# Side-chain changes in a minibinder against a capsule biosynthesis regulator

A leucine projecting from a helix, just after a histidine and a proline, marked the site on the target, the positive response regulator for colanic capsule biosynthesis from Burkholderiales. The binder was a helical minibinder of 94 residues. All structures and binding outcomes were computed, and none was measured.

Target sequence: MKKQTVILADDHPLILMGLRDLVEKDASFELLGAVSSSTALVSLMRDAEPDMVITDYSMPGDETYGDGIRMIKYLIRHFPNTKILTMTMMSNPMIISALYDAGVYAVIRKSDDPAEFIAALHILRLGRKYYPPSFQKESKANERTKFIGERINSLSPKEFEVLRYFIQGKPIMQVALHLNRSIKTVSGQKIAAMHKLNVKTDQELIAFCLETGLFQ

Starting binder sequence: SEEEDRKMLAFLRELARLLRSFFAKVEDPELRAWLLEKTEEQFAIVDNAGGGAKRAHRSMLRFLERAERMYKRRKADPEFTMQFSFMLLAFRAL

Here is the predicted structure of the unmutated complex.
């Protein structure tokens, strides 16, 4: 079988080291690079045109491409010949289903045995999607997750980061300080995000984020 | 082979560098001091390996397994726990 080229993306250094080790010891794969941000990932994908990308679902702080399902959909749209594997701590089946519906080839939880990661890569070499053993897909979740994915994808990366810290319970002033933005800018970004998510109150916004597991 | 040993030693040195930065953030001062001291011992073992990687590899593995046992007794930071446990599981697969 042809040797497959791989790029790794995760903003946790020890996770990235572990993934690099697993990929490099398997002769079926060639590691082209390991990066820690969405911007570095997109740049390297343009230059290297890999067969596969393993990316973390959550890489906060990238205001150009963001993270989460919006970033994943961007990769699939702009790099259609690259198979995407997503690593996550998340277990929310609605978000996992949305990732597969978007065209992700595998979702692996970071709590799973690393042997599942290598097994998934070999399934991807065959042109098949890998589903973790504990995953169950629901038909009704597919329609709901498409709606959720579309609304989330309409958020700008800056709006997404405002929501990430707001739902942690930080007042808007603390969010502004943390993100190094004015209170006026952060308040406008929160309002714009609420409009795009079709939620009208802070309580609805918090409920939406918790129910969807958007930031887990 | 000599090439494989050279690559393993480079990997172990890089891992020790990451562990130094990672363990520096441990809040418990006695645990932090022990972890950092043992990490420096791994640098010395790698530096003195003379091109043979097997002993350095075994030494790192024994250290990481011992660190995991001590670490689990004091786990208070889920993110710290997740990163270390994943790396150790991946390293054991070697």
């Amino acid at each position: 079988m042809k040797k497959q080229t791989v790029i790794l993306a995760d903003d946790h250094p020890l996770i990235l080291m572990g993934l690099r080790d697993l990929v490099e010891k398997d002769a079926s794969f060639e590691l082209l690079g390991a990066v820690s941000s969405s911007t570095a990932l997109v740049s390297l994908m343009r230059d290297a045109e890999p067969d596969m990308v393993i990316t973390d679902y959550s890489m906060p702080g990238d205001e150009t491409y963001g993270d989460g399902i919006r970033m994943i959909k961007y990769l699939i749209r702009h790099f259609p010949n690259t198979k995407i594997l997503t690593m996550t701590m998340m277990s929310n089946p609605m978000i996992i289903s949305a990732l597969y519906d978007a065209g992700v080839y595998a979702v692996i939880r970071k709590s799973d045995d690393p042997a599942e990661f290598i097994a998934a890569l070999h399934i991807l070499r065959l042109g098949r999607k890998y589903y973790p053993p504990s995953f169950q897909k629901e038909s009704k979740a597919n329609e709901r997750t498409k709606f959720i994915g579309e609304r989330i994808n309409s958020l700008s990366p800056k709006e997404f980061e405002v929501l990430r810290y707001f739902i942690q319970g930080k007042p808007i002033m603390q969010v502004a300080l943390h993100l190094n933005r004015s209170i006026k800018t952060v308040s406008g970004q929160k309002i714009a995000a609420m409009h795009k998510l079709n939620v009208k109150t802070d309580q609805e916004l918090i409920a939406f984020c918790l129910e969807t597991g958007l930031f887990q | 082979s000599e090439e494989e040993d050279r690559k393993m030693l480079a990997f172990l040195r890089e891992l020790a560098r990451l562990l130094r930065s990672f363990f520096a953030k441990v809040e418990d001062p006695e645990l932090r001091a022990w972890l950092l001291e043992k990490t420096e011992e791994q640098f010395a073992i790698v530096d003195n390996a003379g091109g043979g990687a097997k002993r350095a590899h075994r030494s790192m593995l024994r250290f990481l397994e011992r660190a995991e046992r001590m670490y689990k007794r004091r786990k208070a930071d889920p993110e710290f726990t997740m990163q270390f446990s994943f790396m150790l599981l991946a390293f054991r697969a070697l």

That leucine, target Leu14, initially met binder Leu18, Leu19 and Phe22 from helix 1 and Met87 from helix 4. Helix 1 also lay against target Met17, Arg20 and Asp21, while helix 4 covered a largely nonpolar surface including target Ile15, Leu19, Met87 and Pro114. Each round was built on the running best and compared with it.

## Round 1: Met82→Phe and Phe86→Lys

Both changes fell in binder helix 4, where Met82 touched target Met89 and Lys110, and Phe86 rested against target Ile15, Leu19, Met87 and Pro114. When the pair was applied, binding was expected to weaken greatly, and the starting design was retained.

The variant could not be placed reliably on the target. Burying a charged lysine among nonpolar residues was a plausible cause, although the effects of the two changes were not separated.

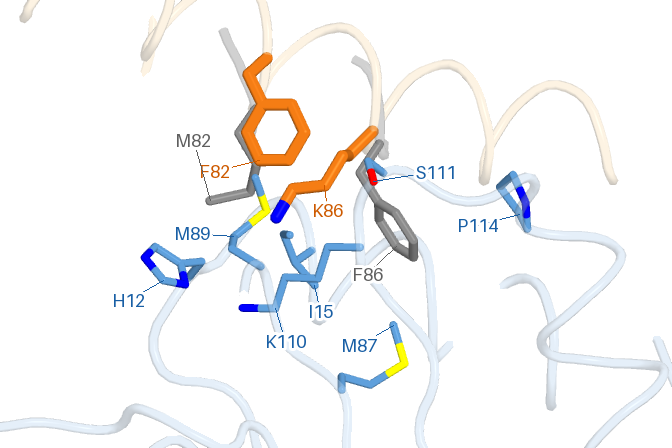
Met82→Phe and Phe86→Lys are laid onto the earlier pose near target Ile15, Met87, Met89, Lys110 and Pro114, with old side chains gray, new ones orange and target residues blue. Throughout, dashed lines are the polar contacts of just the one model drawn; only those that persist from model to model count as bonds in the text.

## Round 2: Gln83→Phe

Binder Gln83, in helix 4, lay against target His12 and Ile15. With phenylalanine there, predicted binding went down steeply, and the change was dropped.

No dependable bound arrangement emerged. The rigid ring may have been too bulky for a space that accommodated a slender, polar glutamine.

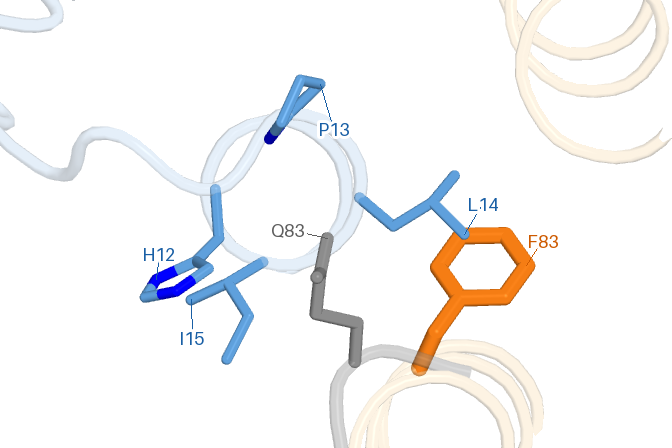
Gln83→Phe is laid onto the earlier pose beside target His12, Pro13, Leu14 and Ile15.

## Round 3: Glu14→Tyr

Binder Glu14, in helix 1, touched target Met17 and formed a salt bridge with target Arg20. Once the binder took on tyrosine, its modelled engagement was severely impaired, so glutamate stayed.

The complex was too uncertain to assign new contacts. Tyrosine has no negative charge to pair with arginine, which made loss of the salt bridge a likely explanation.

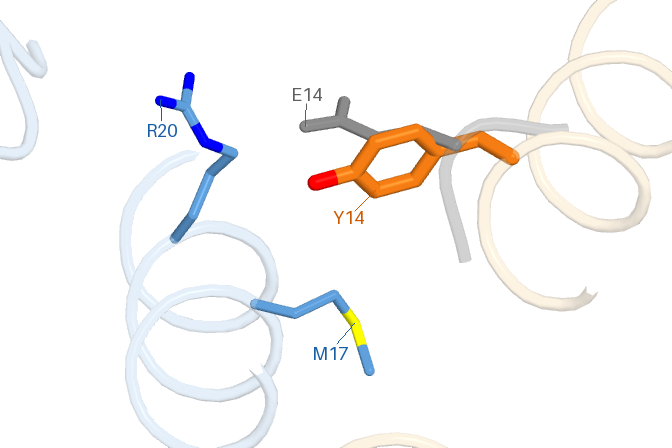
Glu14→Tyr is shown with target Met17 and Arg20.

## Round 4: Leu94→Ile

Leu94, in the loop ending the binder, leaned on target Asp21 and Lys25. The Leu94→Ile variant's predicted affinity was roughly maintained, and the running best did not change.

Isoleucine reached the same residues. This terminal position apparently tolerated a different branching of a similarly sized nonpolar side chain.

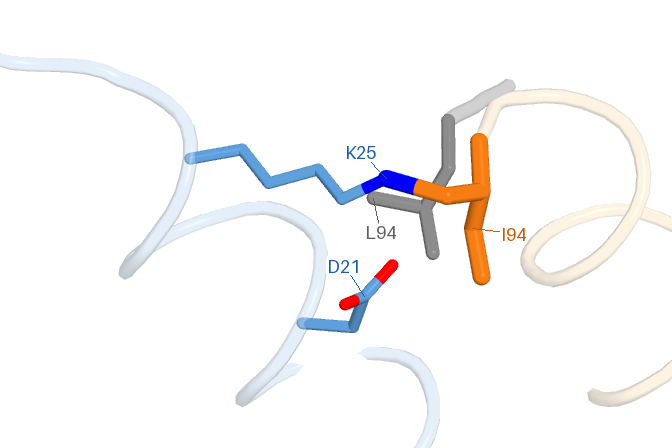
Leu94→Ile is shown with target Asp21 and Lys25.

## Round 5: Leu89→Tyr

Binder Leu89, in helix 4, contacted target Pro114. The tyrosine form was predicted to perform better than the running best, and it was carried forward.

Tyr89 kept the contact with Pro114 and also reached target Leu22 and Ala115. Aromatic rings sit well against proline, and the longer side chain probably covered more of this nonpolar patch.

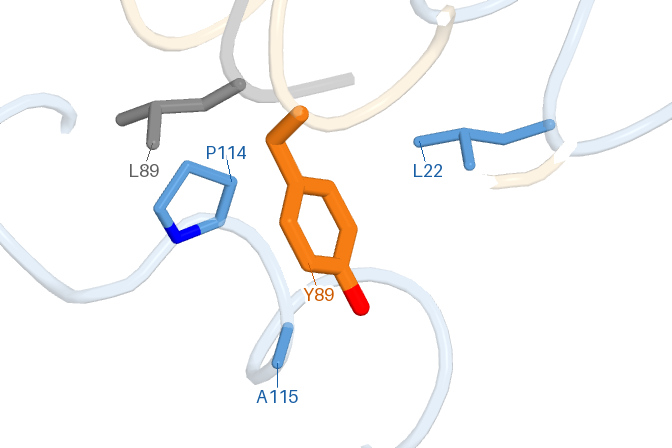
Leu89→Tyr is shown with target Leu22, Pro114 and Ala115.

## Round 6: Leu18→Phe and Phe22→Leu

In helix 1 of the running best, Leu18 touched target Pro13 and Met17, and Phe22 touched target Leu14. The computed verdict on this exchange was strongly destabilizing for binding, and neither change was kept.

No trustworthy binding geometry was obtained. The swap preserved composition, suggesting that the placement of bulk mattered. A ring at position 18 might have crowded the target helix, but neither change was tested alone.

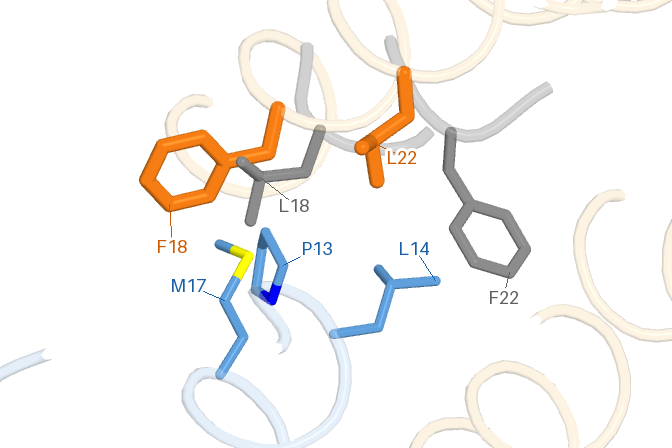
Leu18→Phe and Phe22→Leu are shown with target Pro13, Leu14 and Met17.

## Round 7: Phe86→Val

In the running best, Phe86 occupied a pocket lined by target Ile15, Gly18, Leu19, Leu22, Met87 and Pro114. When valine was substituted, binding was expected to weaken, and phenylalanine was retained.

Val86 reached only Ile15 and Leu19 of that pocket. Although nonpolar, it was probably too short to fill the space, and its β-branching is also less suited to a helix.

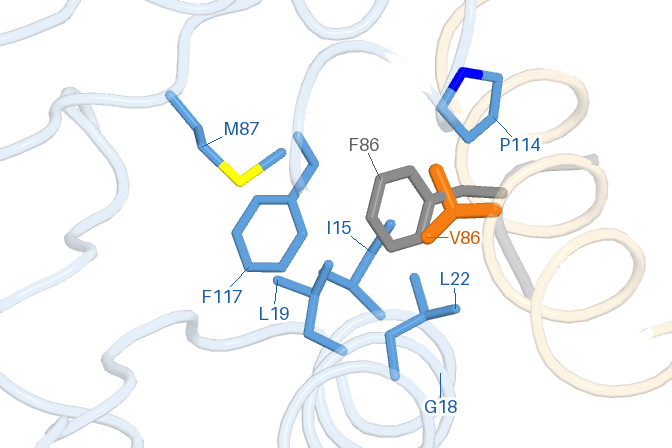
Phe86→Val is shown with target Ile15, Gly18, Leu19, Leu22, Met87, Pro114 and Phe117.

## Round 8: Phe86→Pro

The same pocket-filling residue of binder helix 4 was changed to proline. Predicted binding fell sharply, and the variant was set aside.

Its position on the target was unresolved. Proline lacks both the reach of phenylalanine and a backbone amide hydrogen, so it probably left the pocket unfilled while distorting the helix.

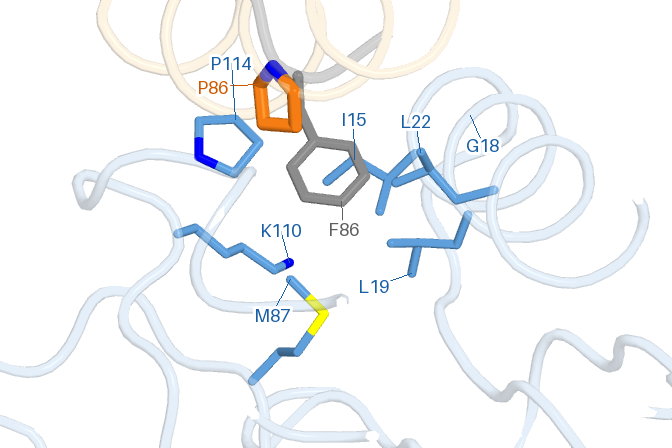
Phe86→Pro is shown with target residues including Ile15, Leu19, Leu22, Met87 and Pro114.

## Round 9: Gln83→Ala

Binder Gln83, which bordered target His12 and Ile15, was shortened to alanine. Engagement with the target was predicted to be heavily impaired, and glutamine remained.

Ala83 still touched target Ile15 but lost His12. Elsewhere, binder Phe86 lost target Ile15 and binder Leu94 lost target Asp21, while binder Met82 gained target Ser111, suggesting that helix 4 had shifted. Together with round 2, this implied that glutamine's length and polarity suited the position better than either a methyl group or a ring.

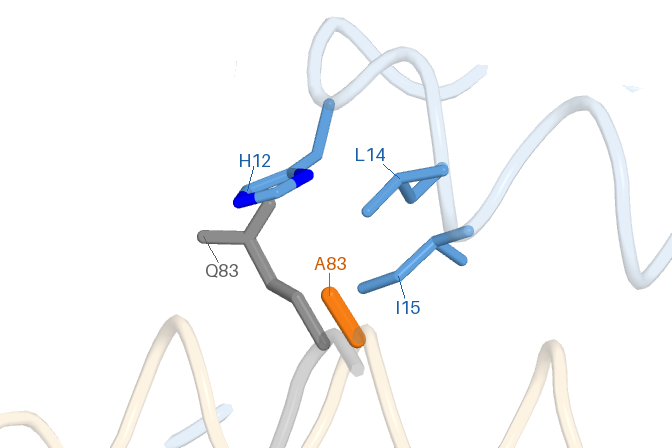
Gln83→Ala is shown with target His12, Leu14 and Ile15.

## Round 10: Glu14→Tyr and Phe86→Leu

These changes replaced binder Glu14, the partner of target Met17 and Arg20, and binder Phe86, the occupant of the nonpolar pocket. The variant's computed affinity decreased greatly, and both were discarded.

No credible complex was obtained. Glu14→Tyr alone had produced a large predicted loss in round 3 and could account for this one, leaving the effect of Leu86 unknown.

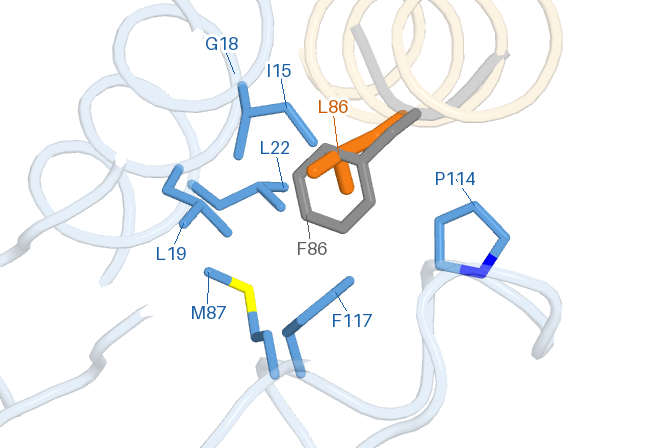
Phe86→Leu is shown with target residues including Ile15, Leu19, Met87, Pro114 and Phe117.

## Round 11: Phe22→Gln and Ala90→Gly

Binder Phe22, in helix 1, touched target Leu14. Binder Ala90, in helix 4, sat against target Gly18 and Leu22, and its backbone hydrogen-bonded to target Lys25. The doubly changed form was predicted to perform far better than the running best, and both changes were carried forward.

Gln22 still met target Leu14, whereas Gly90 only grazed target Gly18, Asp21 and Leu22. Binder Phe80, Gln83 and Phe84 gained contact with target Leu14, while binder Leu19 drew away from it and binder Glu79 lost its hydrogen bond to target His12. Removing bulk may have let helix 4 settle around the target leucine, although neither change could be credited separately.

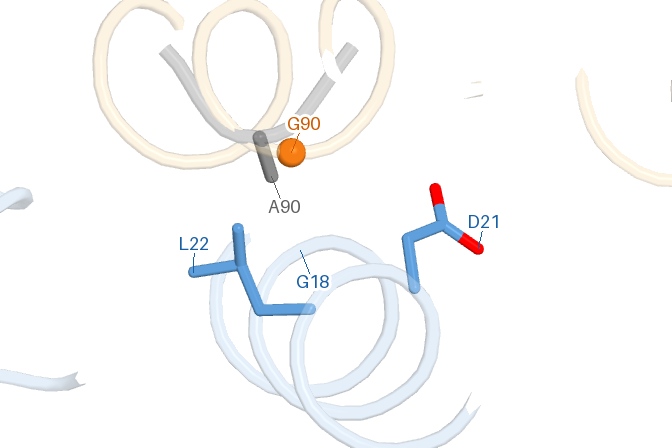
Ala90→Gly is shown with target Gly18, Asp21 and Leu22.

## Round 12: Gly51→Arg

Gly51 lay in a binder loop and had no persistent contact with the target. The predicted verdict on arginine was about neutral for binding, and it was not adopted.

Arg51 also found no lasting partner on the target, presumably because the loop was too distant for the added charge to matter.

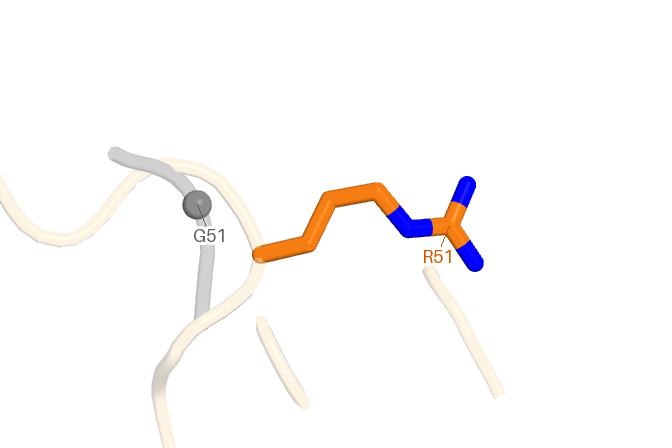
Gly51→Arg is shown, with no target residue near enough to draw.

## Round 13: Tyr71→Leu

Tyr71, in binder helix 3, lay outside the interface. When leucine was introduced, binding was expected to strengthen, and this variant became the running best.

Leu71 likewise stayed clear of the target, so the contacts did not explain the gain. An indirect effect on the packing of the binder's own helices was possible.

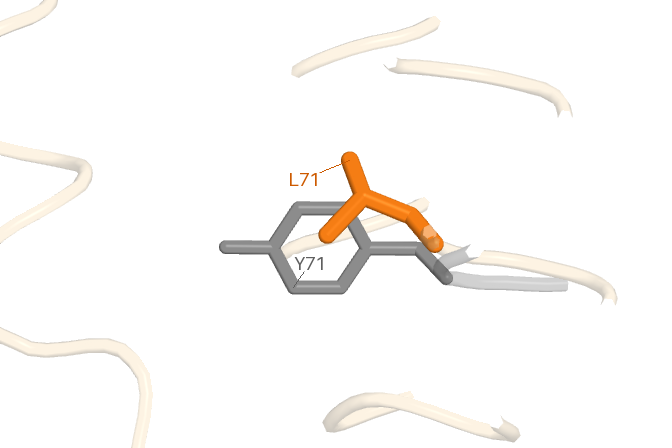
Tyr71→Leu is shown, with no target residue in drawing range.

## Round 14: Lys72→Ile

The next residue in binder helix 3, Lys72, made no sustained contact with the target. With isoleucine in its place, predicted binding stayed about level, and lysine was kept.

Ile72 did not engage the target either, consistent with a position whose charge had little bearing on the interface.

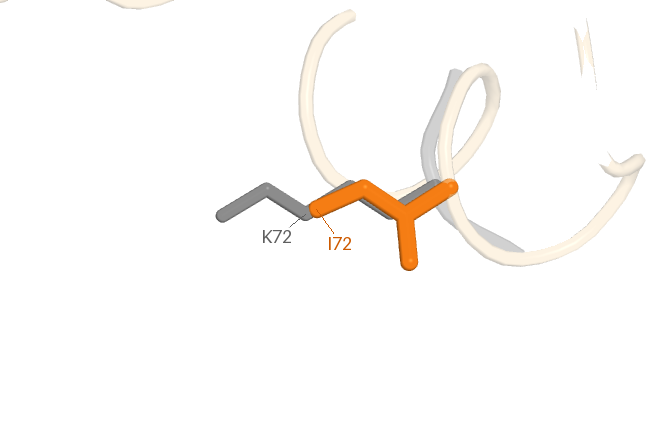
Lys72→Ile is shown, with no target residue close enough to appear.

## Round 15: Leu19→Gly

Binder Leu19, in helix 1, by now only brushed target Leu14. When the binder took on glycine, its modelled engagement was essentially preserved, and the running best stood.

Gly19 had no consistent contact with the target. Little was probably lost because other binder residues already surrounded target Leu14.

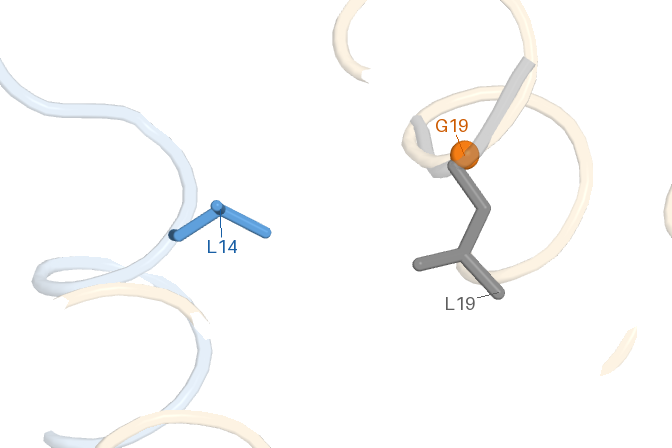
Leu19→Gly is shown with target Leu14.

## The best design

The best design carried Phe22→Gln, Tyr71→Leu, Leu89→Tyr and Ala90→Gly. It was predicted to bind far better than the starting design, and its interface was modelled with confidence.

Final binder sequence: SEEEDRKMLAFLRELARLLRSQFAKVEDPELRAWLLEKTEEQFAIVDNAGGGAKRAHRSMLRFLERAERMLKRRKADPEFTMQFSFMLYGFRAL

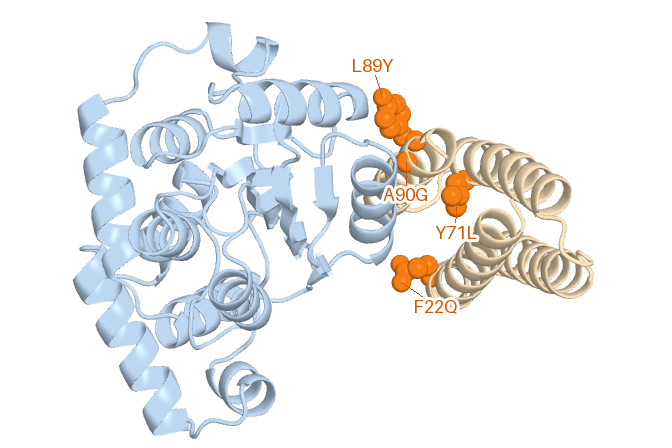
The whole final complex is shown with the target pale blue, the binder pale orange and the side chains that differ from the start as orange spheres.

## What the target wanted from a binder

The predictions favored a large aromatic residue, phenylalanine, at binder position 86, filling the pocket around target Ile15, Leu19 and Met87, with Tyr89 extending across target Leu22, Pro114 and Ala115. They also favored two polar binder residues: Glu14, paired with target Arg20, and Gln83, fitted against target His12, Leu14 and Ile15.

In the preferred arrangement, binder Leu18, Phe80, Phe84 and Met87 gave target Leu14 a largely nonpolar enclosure, and binder Phe11 helped cover target Met17. Glutamine at binder position 22 and glycine at 90 were favored as a pair, and leucine was favored at 71, away from the target. Binder positions 19, 51, 72 and 94 tolerated the single change tried at each.

The predictions argued against valine or proline at binder position 86, alanine or phenylalanine at 83, and tyrosine in place of the acid at 14. They also disfavored combining Phe82 with Lys86, or Phe18 with Leu22, in the binder.